# A nanobody against HyaE, mutation by mutation

An arginine projects from a helix near the C-terminus of the target, hydrogenase-1 expression protein HyaE from Rhodobacterales, and the starting nanobody gathers its CDR3 around it. Nothing here has been assayed: all structures and effects on binding are a model's predictions.

Target sequence: MTHPLVTRLTEEFGFPAFDDRVAFDAWRDRPGVQVAFVPGDAARNLETPDVAVILPELHMTFQRAFVVCVVGDGIERELRNETGVLKTPSLIFFRDGICLGGIARVRDWDDYMARIPRFLAARPAAEAPAVPTPAA

Starting nanobody: QVQLVESGGGLVQAGGSLRLSCAASGFTFSPPLMAWFRRAPGKEREFVAAILEDEDRTFYTDSVKGRFTISRDHAKNTVSLQMNSLRPEDTAVYYCATATGAPDYDYWGQGTRVTVSA

Backbone model:
């Protein structure tokens, strides 16, 4: 049973929801930055509605610099284990199909403002960019 | 050796303006993210503004939106924070920071003090 505020993300904001791993991978494996919202168990986790309320505001505040999906129960555990972002609710960030890390549990607005620009600027670890070297 | 050096802090009356500058040296190319944080007395450091190298996109905390403008000079590898309509609540040490890849900001300046008197 899905919480109304989580359902709102799909129905009112048009964020896709994935309960199938193949469909999720196809959506994620694209150029740019993708954010997967992992709700966890909304019946037990009181933080899940809070993140669901904040998520559209983050999307607008960051000028839609990332695309958003909602992760379904069928793939949630596998995704948490593969990315190492174990606590829920969470936002897991991908760039060009590779996990950059995530933000677990609800955070203060200032914390999101500090963390999200780093993901938007980061490169995937598998393509580890050279650390910038001093200019003369 | 990577260094970030802030300048432009000082004492100003409420309603006034200051322009902070951050000179980044020791980088081979422009950092992908430059940001300003501030720490008021007795408080934790908080995010103020950021600018991404890509498209010079900017982001601001709500309390400074419309009053502060972050900008970047790619030729000089500097970032600036124009602070207008200053309020006593803006009193803080302001820090320039950058992130190059890890989940944390990698490099920080030593800070420049801004004091806004009533």

Numbering is sequential along each chain and follows no antibody scheme. The arginine is target Arg118. At the start it forms a salt bridge with binder Asp104 and lies against binder Leu33, Ala99 and Tyr105. The binder's framework covers target Met113 and Ala114, CDR2 meets Phe62, Pro117 and Leu120, and CDR1 follows the target's tail around Pro132. Each mutant is compared with its parent, the best design up to that point.

## Tyr105Trp

Engineered into the starting design, the Tyr105Trp mutation is predicted to loosen binding greatly. This CDR3 tyrosine hydrogen-bonds to the backbone of target Ala114 and rests against Arg118. The mutant yields no reliable bound structure, so a poor fit of the larger ring in this parent is only an inference. Tyrosine stays.

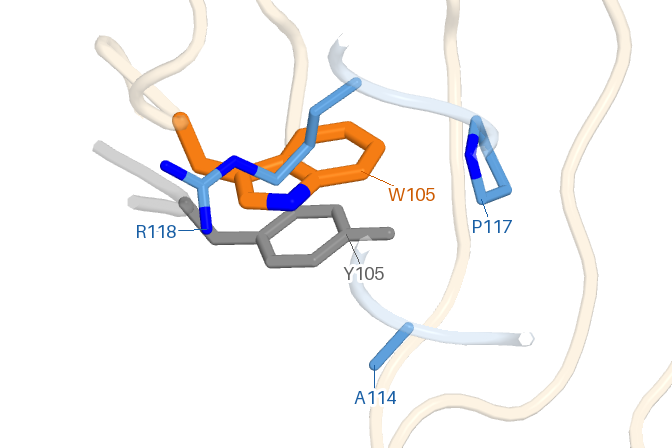
Tyr105Trp beside target Ala114, Pro117 and Arg118, with the old side chain gray, the new one orange and target residues blue. Throughout, dashed lines are the polar contacts of just the one model drawn; the text follows the consensus of the predictions, so the two can differ.

## Thr100Tyr

Consider Thr100Tyr, which tends to leave predicted binding alone. Threonine and tyrosine at this CDR3 position both lie against target Pro132. The aromatic ring finds no new partner, and the mutation is not kept.

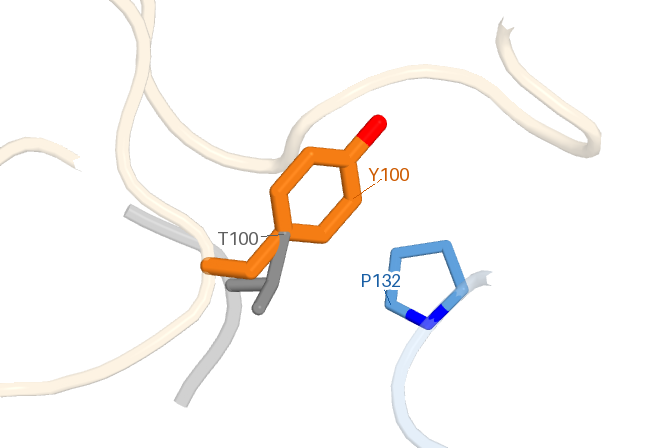
Thr100Tyr beside target Pro132.

## Arg57Met

What Arg57Met does is reduce predicted binding. The CDR2 arginine only grazes target Ala65, and the mutant cannot be placed on the target with confidence. So faint a contact does not explain the loss. Arginine stays.

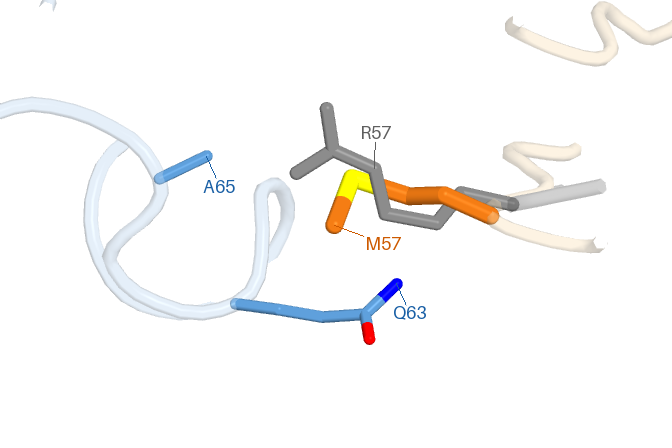
Arg57Met with target Gln63 and Ala65.

## Pro32Trp

Built into the parent, the Pro32Trp mutation sharply loosens modelled binding. The CDR1 proline just brushes target Ala121, and no dependable structure emerges with tryptophan. The bulky ring may lack room, or may disturb the loop. The starting design remains the parent.

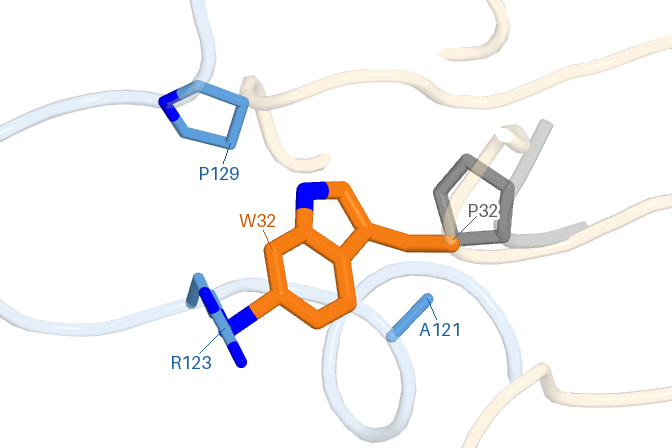
Pro32Trp with target Ala121, Arg123 and Pro129.

## Ala102Pro

Consider Ala102Pro, which is predicted to improve binding greatly. The CDR3 alanine has no lasting contact with the target, whereas proline settles against target Phe119. Elsewhere, binder Leu33 gains target Ala121, and the backbone of binder Phe47 gains a hydrogen bond to target Asp110.

Proline offers a nonpolar ring to the aromatic side chain and restricts its own backbone, which may help seat the whole nanobody. This mutant becomes the parent.

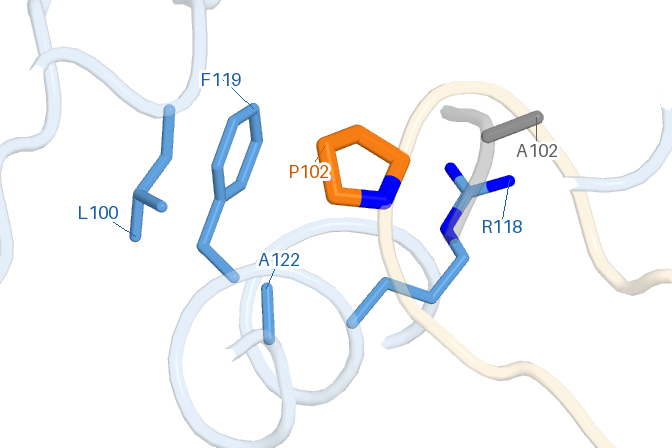
Ala102Pro, with the old binder laid onto the new pose, beside target Leu100, Arg118, Phe119 and Ala122.

## Gly101Trp

What Gly101Trp does is reduce computed binding. The CDR3 glycine lightly touches target Arg118 and Ala122. Tryptophan reaches target Arg123, and binder Pro102 picks up target Ala122, so the added contacts do not account for the result. The loop may need glycine's small size or backbone freedom next to the proline. Glycine stays.

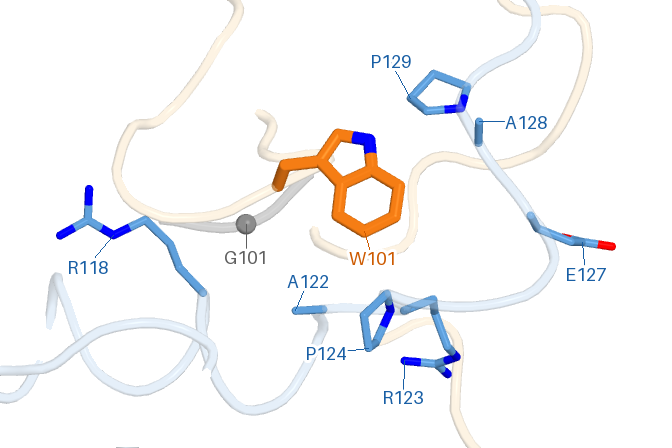
Gly101Trp with nearby target residues, including Arg118, Ala122 and Arg123.

## Phe29Gly

Introduced into the parent, the Phe29Gly mutation is expected to loosen binding. In this parent the CDR1 phenylalanine lies along target Pro129, Ala130 and Val131, while glycine keeps only a glancing contact with Ala130. Lost nonpolar packing on the tail is a likely cause, perhaps along with a floppier loop. Phenylalanine stays.

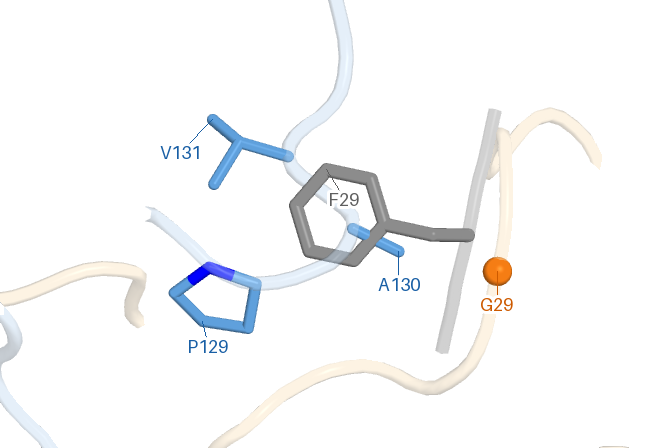
Phe29Gly with target Pro129, Ala130 and Val131.

## Tyr105Trp on the Ala102Pro parent

Consider Tyr105Trp again, which now tends to improve predicted binding. Like tyrosine, tryptophan hydrogen-bonds to the backbone of target Ala114 and lies against Arg118, although tyrosine's packing on Ala114 is gone. The broader indole may cover the arginine better.

The same mutation was strongly unfavorable in the starting design, and the two parents differ only by Ala102Pro. The proline plausibly arranges CDR3 so that the larger ring fits. Tyr105Trp is carried forward.

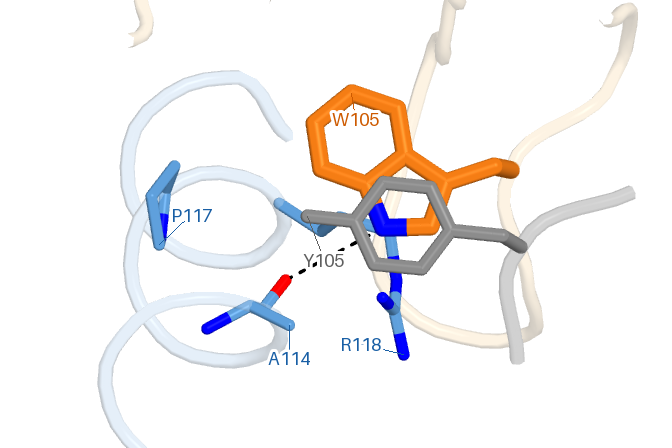
Tyr105Trp with target Ala114, Pro117 and Arg118.

## Glu53Met

What Glu53Met does is boost modelled binding. Neither side chain at this CDR2 position holds a steady contact with the target, but neighboring binder Asp54 gains a salt bridge to target Arg123. The effect appears indirect: removing an adjacent negative charge may free the aspartate to pair with the arginine. Met53 joins the parent.

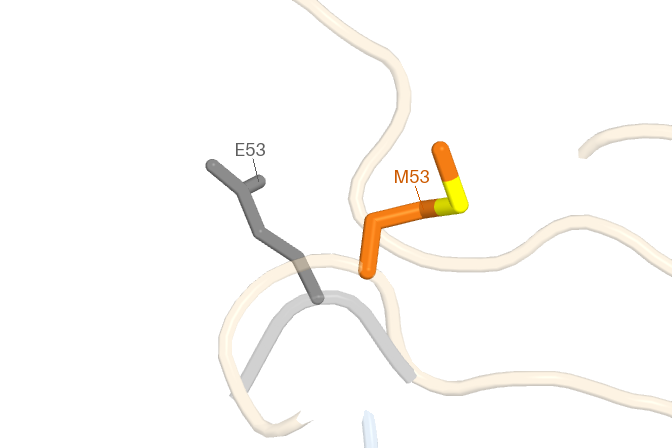
Glu53Met, with no target residue near enough to be drawn.

## Phe27Tyr

Engineered into the parent, the Phe27Tyr mutation preserves predicted binding. Either ring at this CDR1 position sits against target Pro132, and the added hydroxyl finds no hydrogen-bond partner on the target. The parent keeps phenylalanine.

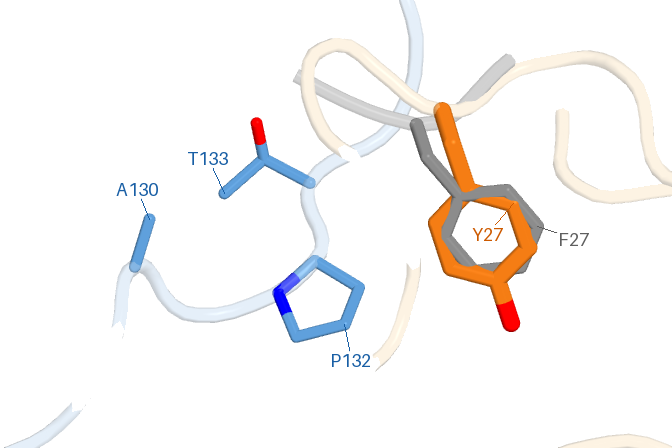
Phe27Tyr with target Ala130, Pro132 and Thr133.

## Pro103Asp

Consider Pro103Asp, which tends to improve computed binding. In this parent the CDR3 proline only skims target Arg118. With aspartate, the backbone hydrogen-bonds to that arginine, as it did in the starting design, and binder Pro102 gains contact with target Ala122.

An acid near an arginine suggests charge pairing, but the modelled bond comes from the main chain. Relief of proline's constraint at this position may matter more than charge. Asp103 is carried forward.

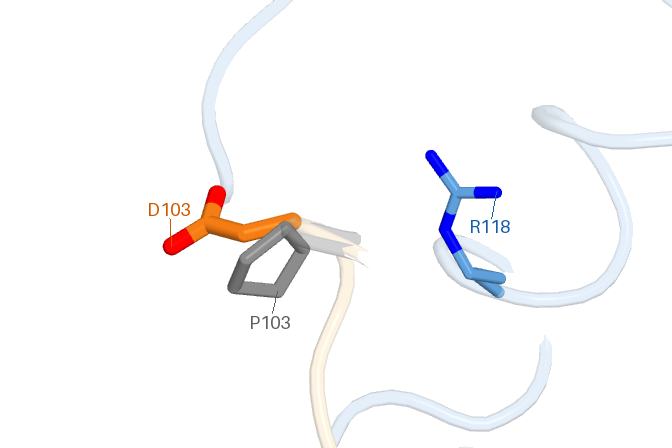
Pro103Asp beside target Arg118.

## Thr28Trp

What Thr28Trp does, basically, is leave predicted binding as it was. The CDR1 threonine hydrogen-bonds to target Thr133, while tryptophan leans on Pro132 instead. Trading a polar contact for a nonpolar one seems to come out even, and threonine stays.

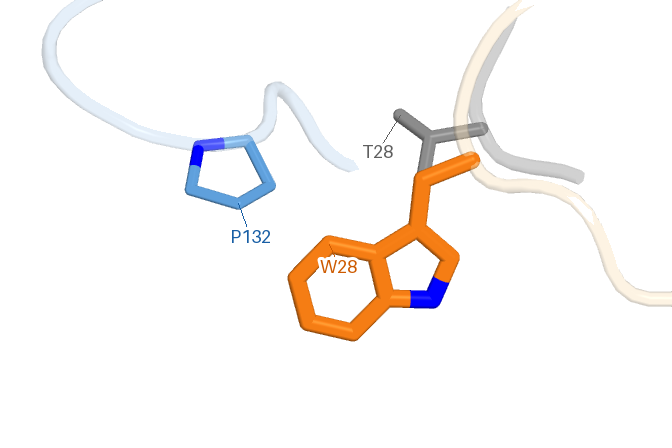
Thr28Trp, with the old binder laid onto the new pose, beside target Pro132.

## Gly26Asn

Placed in the parent, the Gly26Asn mutation is expected to preserve binding. The CDR1 glycine grazes target Pro132 and Thr133, and asparagine makes similarly slight contact with Pro134. The position appears peripheral, and the mutation is not kept.

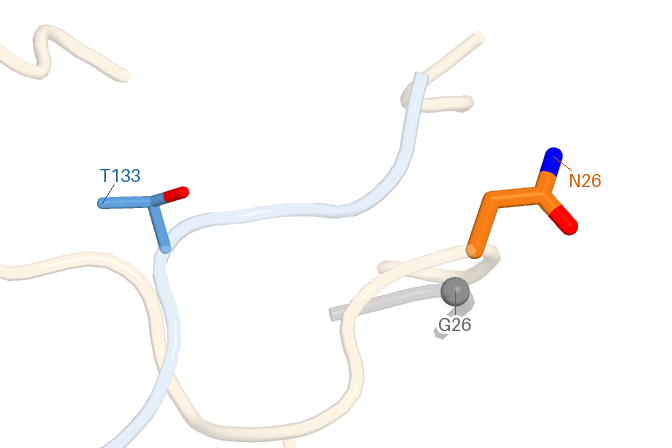
Gly26Asn beside target Thr133.

## Pro32Ile

Consider Pro32Ile, which tends to leave modelled binding alone. Where proline hardly reaches target Ala121, isoleucine fits against Ala121, Arg123 and Ala130. However, binder Pro102 loses its contact with target Ala122, which may offset the gain.

Proline is evidently replaceable here, though the earlier tryptophan was tried in a different parent, so size alone may not explain the contrast. The parent is unchanged.

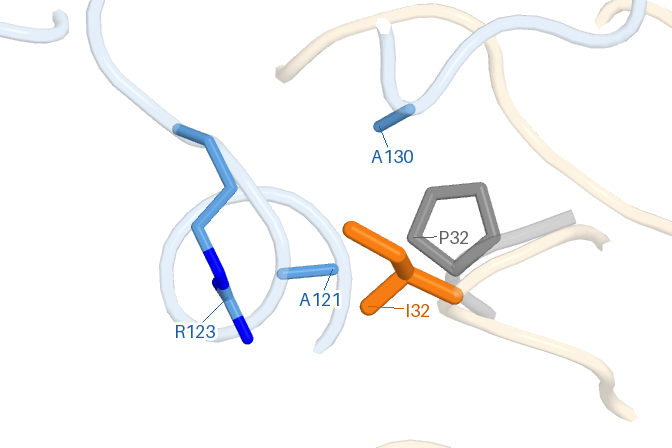
Pro32Ile with target Ala121, Arg123 and Ala130.

## Asp103Leu

What Asp103Leu does is leave predicted binding about where it was. Leucine keeps the backbone hydrogen bond to target Arg118 despite having no charge. This supports the inference that the earlier gain at this position comes from the backbone. Aspartate stays.

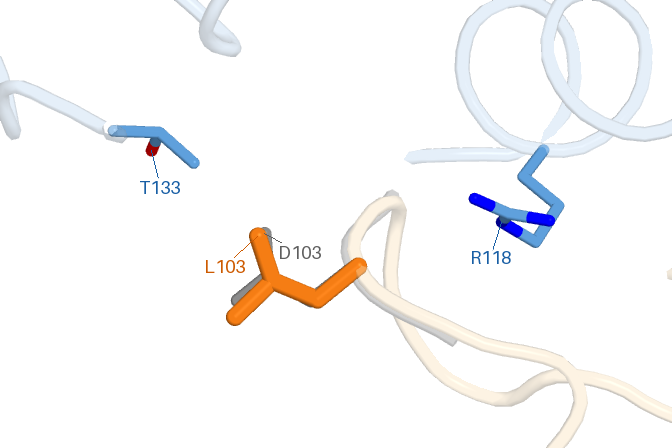
Asp103Leu with target Arg118 and Thr133.

## Glu53Met/Ala102Pro/Pro103Asp/Tyr105Trp

The best design carries Glu53Met/Ala102Pro/Pro103Asp/Tyr105Trp. It is predicted to bind far better than the starting nanobody, and its interface is modelled with confidence.

Final sequence: QVQLVESGGGLVQAGGSLRLSCAASGFTFSPPLMAWFRRAPGKEREFVAAILMDEDRTFYTDSVKGRFTISRDHAKNTVSLQMNSLRPEDTAVYYCATATGPDDWDYWGQGTRVTVSA

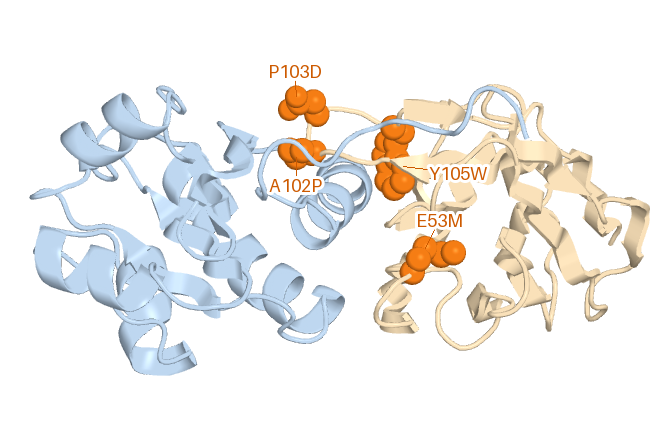
The whole final complex, with the target pale blue, the binder pale orange and the side chains that differ from the start as orange spheres.

## What HyaE wants from a binder

The predictions favor a CDR3 shaped around target Arg118. That means proline at binder position 102, against target Phe119 and Ala122, and a residue at 103 that lets the backbone hydrogen-bond to the arginine, with aspartate and leucine serving about equally. Once Pro102 is present, tryptophan is preferred at 105, where it covers the arginine and bonds to the backbone of target Ala114.

Nonpolar binder residues cover much of the remaining modelled site. Leu33, Phe37, Phe47, Ala50 and Leu52 line the target helix from Met113 to Ala121, and binder Phe59 links target Leu120 with Phe62 and Gln63. None of these was mutated, so their importance is inferred from contacts alone. In CDR2, the predictions favor methionine over glutamate at 53, with binder Asp54 paired to target Arg123.

Along the target's tail, the mutations tried at binder positions 26, 27, 28 and 100 make little predicted difference. The predictions argue against stripping the ring from binder Phe29, replacing Arg57 with methionine, or putting tryptophan at 101 or, at least in the starting design, at 32. They favor judging a bulky side chain together with the loop that carries it, since added contacts alone do not reliably improve modelled binding.